# A nanobody against a Clostridium guanylate cyclase domain

The nanobody covered a mostly helical surface of a guanylate cyclase domain-containing protein from Clostridium, where glutamates lay beside hydrophobic side chains.

Target sequence: MKNYTALIIDLKRSRSYSVEDRNSIQNFIITVIEELNEVFSGSLAKNVEFSGGDEVQGLFLTPEAAYLYFRMFCMLIFPVEIRAGIGVGEWL

Starting binder: DVQLVESGGGVVQPGGSLRLSCVASGYTIDFPFMGWYRQAPGKEREKVAHILSDDFADYADSAKGRFTISRDESKNTVYLQMNSLRPEDTAAYYCRATDLYRRRRYWGQGTLVTVSS

The predicted pose of the binder on its target:
Amino acid sequence: MKNYTALIIDLKRSRSYSVEDRNSIQNFIITVIEELNEVFSGSLAKNVEFSGGDEVQGLFLTPEAAYLYFRMFCMLIFPVEIRAGIGVGEWL
Amino acid sequence: DVQLVESGGGVVQPGGSLRLSCVASGYTIDFPFMGWYRQAPGKEREKVAHILSDDFADYADSAKGRFTISRDESKNTVYLQMNSLRPEDTAAYYCRATDLYRRRRYWGQGTLVTVSS
Repeated sequence: MKNYTALIIDLKRSRSYSVEDRNSIQNFIITVIEELNEVFSGSLAKNVEFSGGDEVQGLFLTPEAAYLYFRMFCMLIFPVEIRAGIGVGEWL
Repeated sequence: DVQLVESGGGVVQPGGSLRLSCVASGYTIDFPFMGWYRQAPGKEREKVAHILSDDFADYADSAKGRFTISRDESKNTVYLQMNSLRPEDTAAYYCRATDLYRRRRYWGQGTLVTVSS
């Protein structure tokens, strides 16, 4: 039985951007996610990816890895505002 | 422009150790992500390790427990201590530095590691 750390990020910035700007921001965030997934590949149980709308999710082997990923993600996407939760649970 | 120069490769017997070094020059010395990759003949280049902070490193499964990545105090030199080397570790080893803010990746020219009896 193994516990993983979930990271869930909500990118609540859609209200003030045009459609073209939102698409550009999403494409940029996708490239940031892809790079971070490579860098953290030994610490991910499930790659971070969009789960729908403005939400991204991933599973980490440790809380430390999830926290560091989150810090790097926030720094790289600045000034896009986000909300995030980190939790420990069983992976089935 | 940023230049990365690897050193420390060579020929070693199975079970032996090598320490690789990568010196970064020509640009800002604060790369948040530096790491090592390797490529064996006929295979794709693969991650070995990244150092993300002084207290956090991320390793490929093949490297865990045997290799240690570290960085000197100046932050412009990264090391890979390779212990308990096996023939399957034979490859060209490449240093990588990533400037995520500018979205640029930098590679060294590589240093050859050969593990054979």

All structures and outcomes here were computed, and none was verified by measurement. Numbering is sequential along each chain, without an antibody scheme. Each trial was compared with the parent sequence, the best design up to that point, and replacements were carried forward only where stated.

## The edges near target F28 and G42

Trial 1 made L100V in CDR3, where the leucine had rested against target E35 and L76. With it in place, predicted binding was stronger than for the parent sequence. The valine met target V32 and E35, while binder F33 reached target E35 and binder Y101 reached target F28. The shorter side chain may have let its neighbours settle closer. L100V was kept.

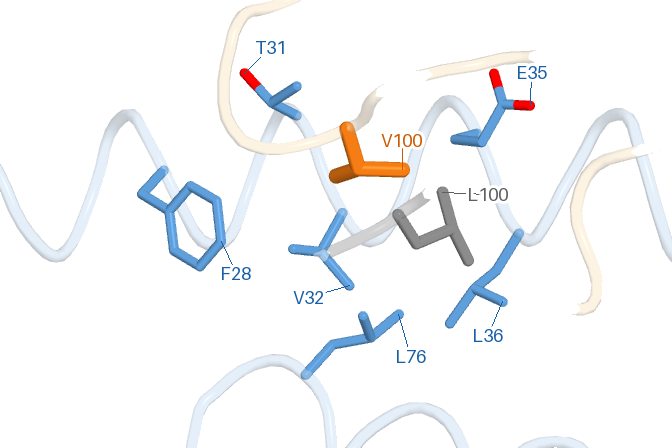
L100V near target V32, E35 and L76, with the old side chain gray, the new one orange and target residues blue. In every panel, a dashed line is a polar contact in that particular model; the text goes by what most predictions agree on, which may be fewer bonds.

Trial 2 made D58N+V100T. In CDR2, D58 had touched target V39 and F40 and hydrogen-bonded to G42 and S43; binder V100 had touched target V32 and E35. The pair rendered the modelled binder less sticky. The pose shifted, leaving N58 with only target V39 and T100 against target F28 and T31. Lost CDR2 contacts were a plausible cause, though neither replacement was isolated.

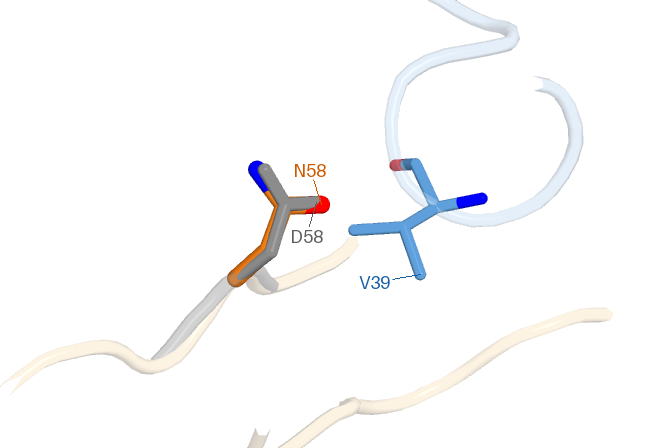
D58N beside target V39, with the old binder laid onto the new pose.

Trial 3 made D55L+Y101R+R103G. Binder D55 had lacked a steady partner, Y101 had lain against target F28 and L76, and R103 against target T31. When these were applied, contact was predicted to strengthen. In a shifted pose, R101 retained target F28 and hydrogen-bonded to the target F78 backbone, while L55 and G103 only grazed the surface. Binder H50 gained a hydrogen bond to target E35. The new bonds may explain the gain, and all three replacements were kept.

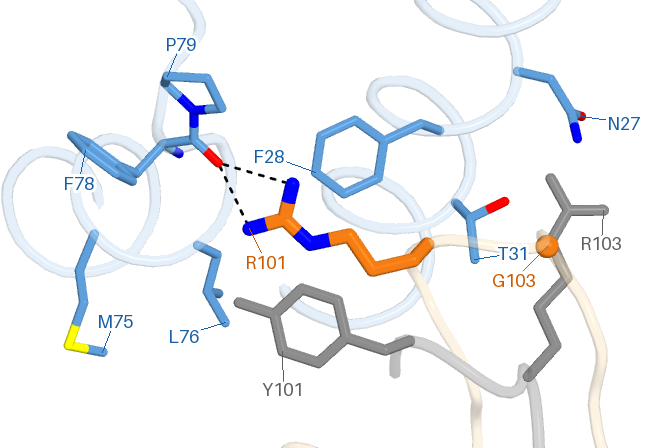
Y101R+R103G near target F28, T31, L76 and F78.

## Around target E35, E38 and V39

Trial 4 made R96Q, replacing a CDR3 arginine that had formed salt bridges with target E35 and E38. With glutamine there, computed binding was far weaker. Q96 found no lasting contact, and binder H50 lost its hydrogen bonds to the same glutamates. A shorter, neutral side chain probably could neither span the acidic pair nor offset its charge.

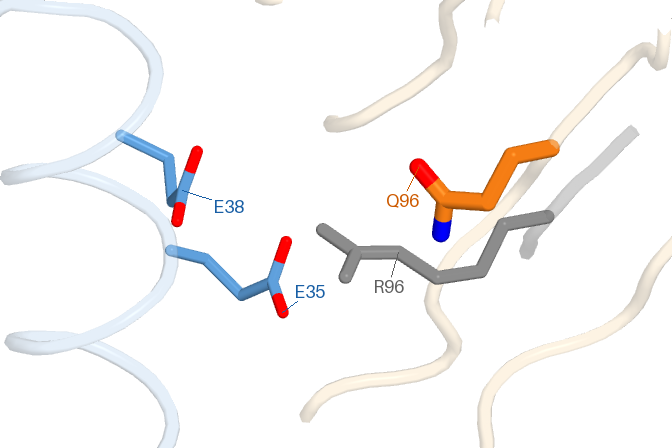
R96Q with target E35 and E38.

Trial 5 made F33D+V100Y. The CDR1 phenylalanine had covered target E35, L36, V39 and L76, and the valine target F28, T31 and V32. These replacements left the binder less sticky in the model. The pose moved, D33 held only target V39, and Y100 took over target E35, L36 and L76. The tyrosine apparently could not make up for a carboxylate facing a hydrophobic, acid-flanked patch.

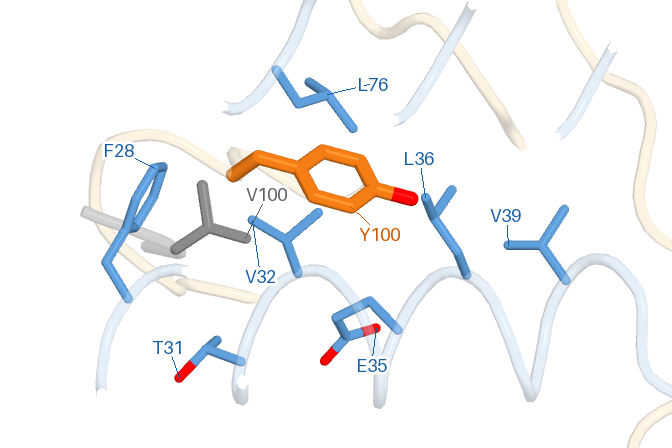
V100Y among target F28, V32, E35, L36 and L76.

Trial 6 made D58G, where the aspartate had by then touched target V39 and hydrogen-bonded to S41. Binding was expected to persist about unchanged. Glycine made no steady contact, but binder K47 gained a salt bridge to target E38. Either that compensated, or the aspartate had contributed little in this pose.

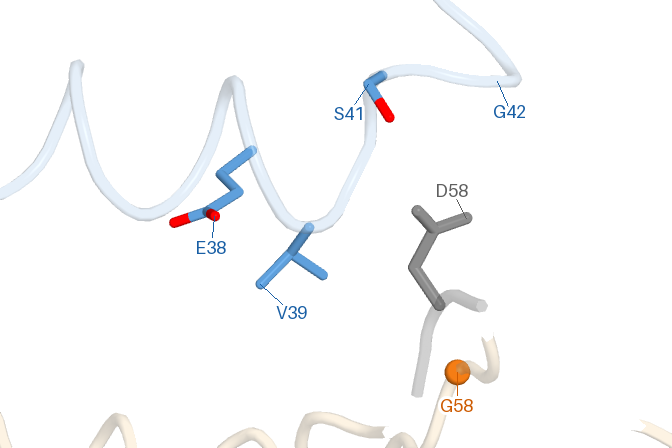
D58G near target E38, V39 and S41.

Trial 7 made R96T, at the arginine that had bridged target E35 and E38. With threonine in place, predicted binding was weaker. T96 had no stable partner, and binder R105 traded its salt bridge with target E34 for one with E38. That borrowed charge may explain why the loss was smaller than with glutamine.

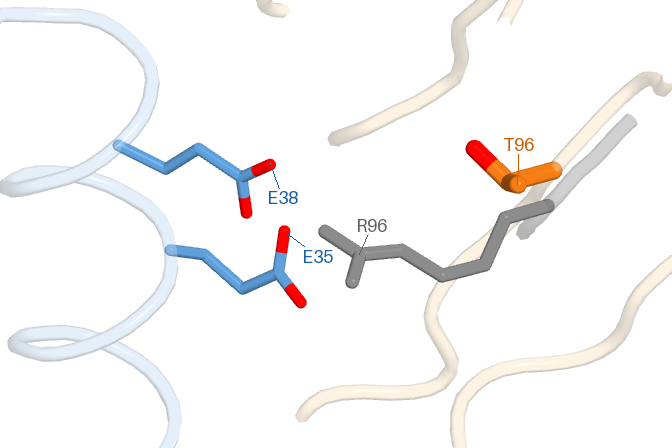
R96T with target E35 and E38.

## The hydrophobic patch from target V39 to M75

Trial 8 made S53Y+D58S in CDR2. S53 had made no regular contact, while D58 had met target V39 and S41. Together they made the modelled binder stickier. Y53 leaned on target M75, and S58 touched target V39 and hydrogen-bonded to the E38 backbone. The ring plausibly buried more nonpolar surface while the small serine fitted close to the helix, but their shares were not separated. Both were kept.

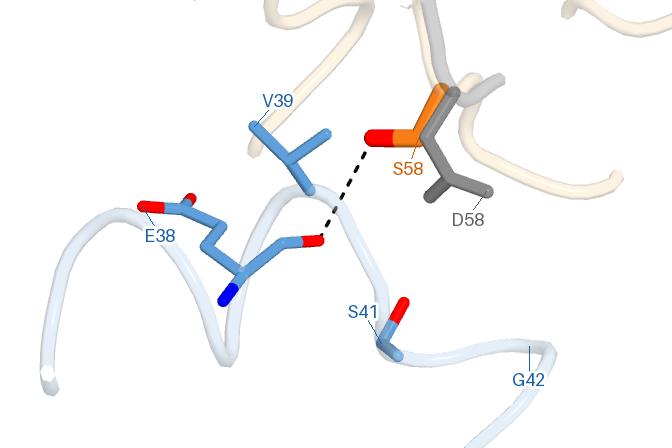
D58S near target E38, V39 and S41.

Trial 9 made F33L+Y53S, replacing the ring on target E35, L36, V39 and L76 and the ring on target M75. Contact was predicted to weaken greatly. L33 reached only target E35, S53 engaged nothing steadily, and binder H50 let go of target E35. The smaller side chains probably left the hydrophobic patch uncovered.

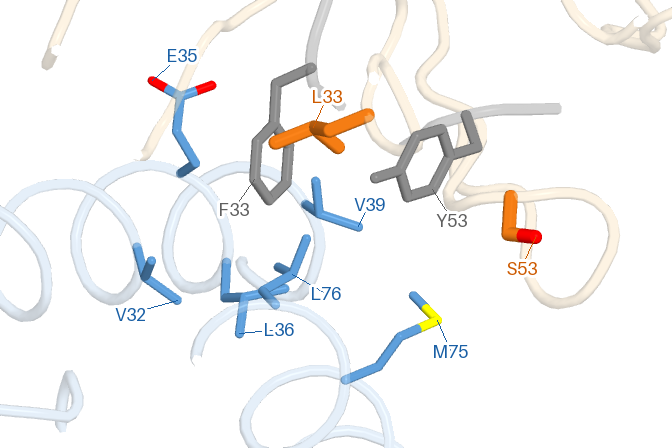
F33L+Y53S near target E35, L36, V39, M75 and L76.

## The acidic helix beneath CDR3

Trial 10 made R96K+R101Y+R105E. Binder R96 had paired with target E35 and E38, R101 had met target F28 and the L76 and F78 backbones, and R105 had paired with target E34 and E35. With these in place, computed binding was far weaker. K96 bridged only to target E35, Y101 lost the bond to target F78, and E105 sat close to target E35. Repulsion between like charges likely compounded the lost salt bridges.

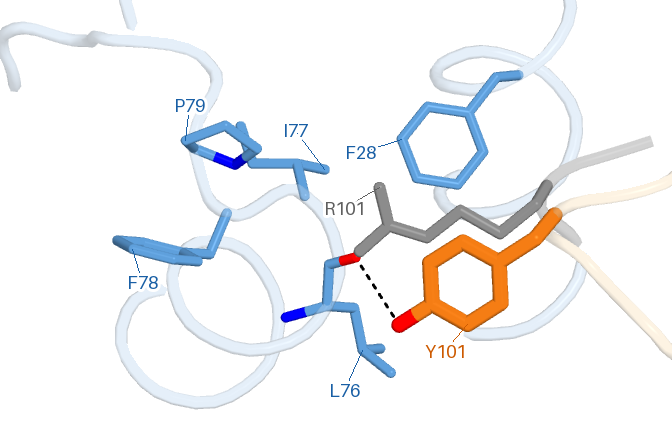
R101Y near target F28, L76 and F78.

Trial 11 made F33P+R96E, changing the ring on target E35, L36, V39 and L76 and the arginine on target E35 and E38. The pair rendered the binder far less sticky in the prediction. No reliable pose emerged, so new contacts could not be read. Removing the ring while pointing an acid at other acids presumably undermined the centre of the interface.

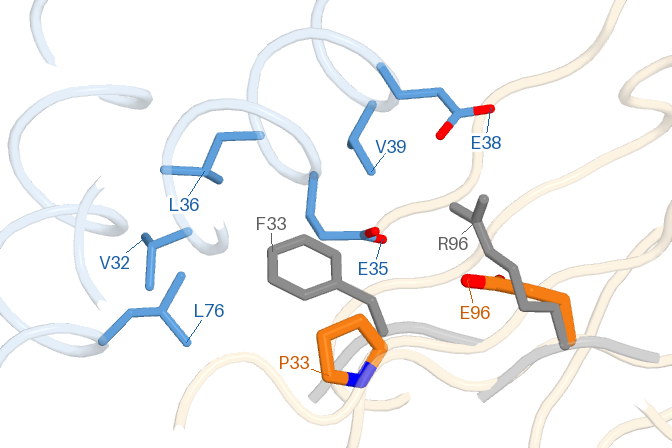
F33P+R96E laid onto the earlier pose, near target E35, L36, E38, V39 and L76.

Trial 12 made V100T alone, where valine had nestled against target F28, T31 and V32. Binding was expected to stay about the same. Threonine met the same residues, suggesting that its similar branched shape sufficed and its hydroxyl was tolerated.

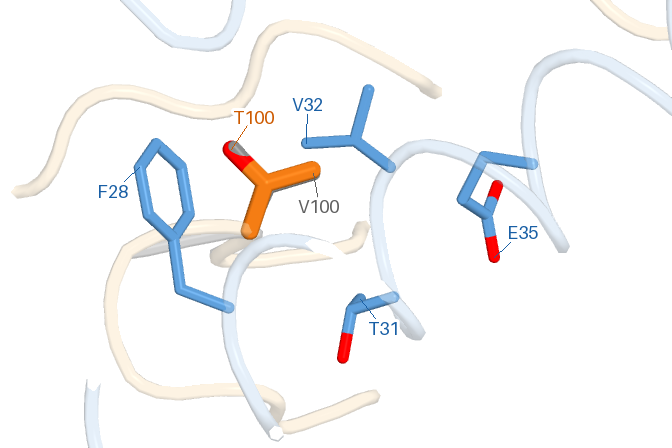
V100T among target F28, T31 and V32.

Trial 13 made F33I+H50Y+R105Y. Binder F33 had covered target E35, L36, V39 and L76, H50 had met target E35, E38 and V39, and R105 had bridged target E34 and E35. Predicted binding was far weaker than for the parent sequence. Without a trustworthy pose, contacts could not explain the result, though lost packing, crowding at position 50 and lost charge were all possible.

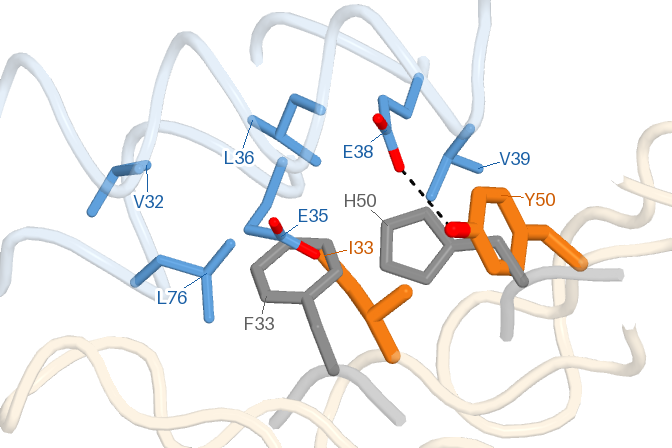
F33I+H50Y near target E35, E38, V39 and L76.

## The surface beneath CDR1 and CDR2

Trial 14 made Y53F+S58G+R105P. The tyrosine had touched target M75, the serine target E38 and V39, and the arginine target E34 and E35. The combination made the modelled binder much less sticky. F53 spread over target M72, M75 and L76, but G58 and P105 held nothing steadily, and binder Y37, K47 and H50 lost hydrogen bonds. Since glycine at 58 had been tolerated earlier, suspicion fell on proline, which removed a charge and may have distorted CDR3.

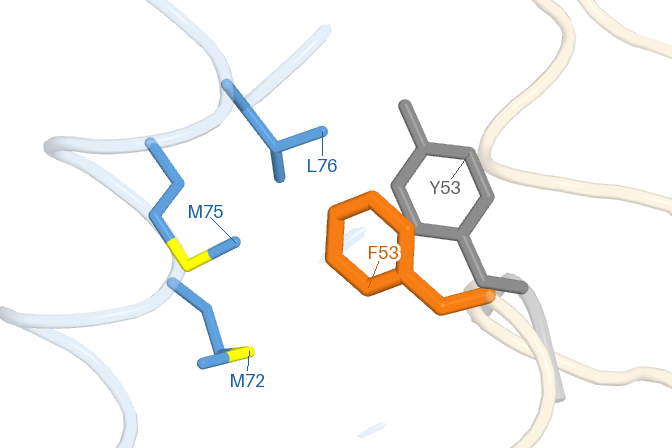
Y53F beside target M72, M75 and L76.

Trial 15 made L55N+S58Y. The leucine had brushed target M72, and the serine had touched target V39 and bonded to the E38 backbone. When these were applied, contact was predicted to weaken. N55 had no steady partner, while Y58 kept target V39 and bonded to S41 instead. Binder H50 lost target E35, perhaps because the bulky tyrosine nudged CDR2.

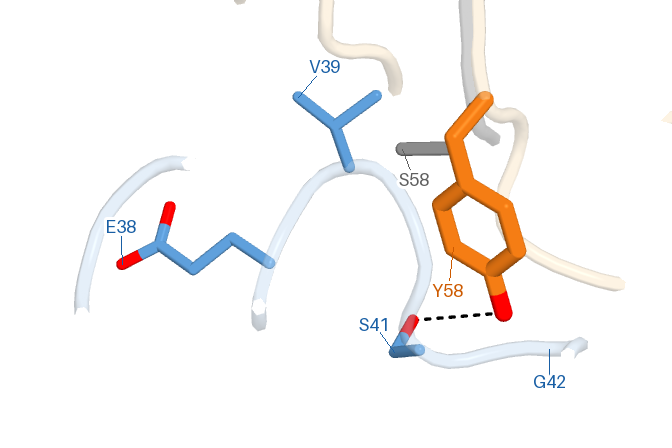
S58Y near target E38, V39 and S41.

Trial 16 made F33I alone, at the ring covering target E35, L36, V39 and L76. With isoleucine in place, computed binding was weaker. I33 retained only target E35, and binder H50 and S58 lost hydrogen bonds. Hydrophobicity alone seemed insufficient without the breadth of the ring.

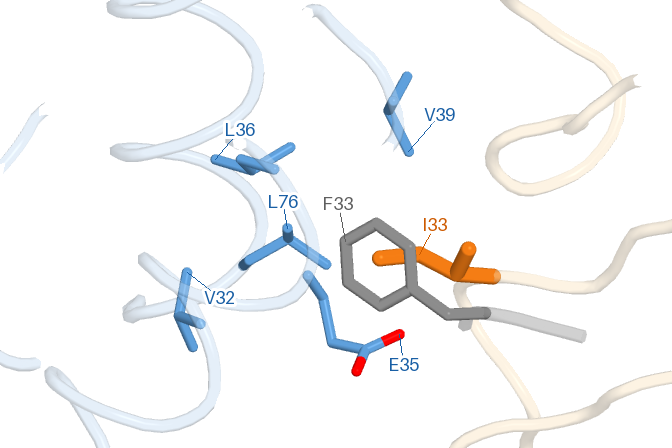
F33I among target E35, L36, V39 and L76.

## The whole interface

The best design came from trial 8 and carried S53Y+D55L+D58S+L100V+Y101R+R103G. It was predicted to bind far better than the starting binder, with moderate confidence in its modelled interface.

Final binder: DVQLVESGGGVVQPGGSLRLSCVASGYTIDFPFMGWYRQAPGKEREKVAHILYDLFASYADSAKGRFTISRDESKNTVYLQMNSLRPEDTAAYYCRATDVRRGRRYWGQGTLVTVSS

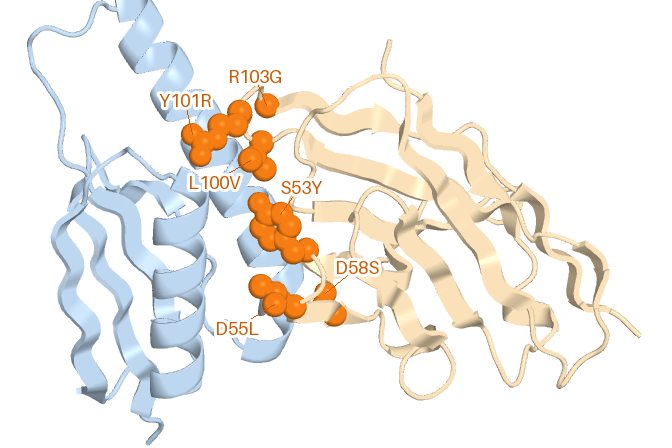
The final complex, with the target pale blue, the binder pale orange and side chains that differ from the start as orange spheres.

The predictions favored a binder that answered both the acidic and the hydrophobic parts of this surface. The clearest preferences were arginine at binder position 96, spanning target E35 and E38, and phenylalanine at 33, covering target L36, V39 and L76. Position 100 suited a small branched residue, valine or threonine, against target F28, T31 and V32.

With evidence only from combined replacements, they also favored binder R105 and H50 beside the glutamates, R101 along the target backbone near F78, a ring at 53 over target M75, and serine at 58. They argued against acids facing the target's glutamates, shorter side chains at 96, smaller hydrophobes at 33 and, less certainly, bulk at 50 or 58 and proline at 105.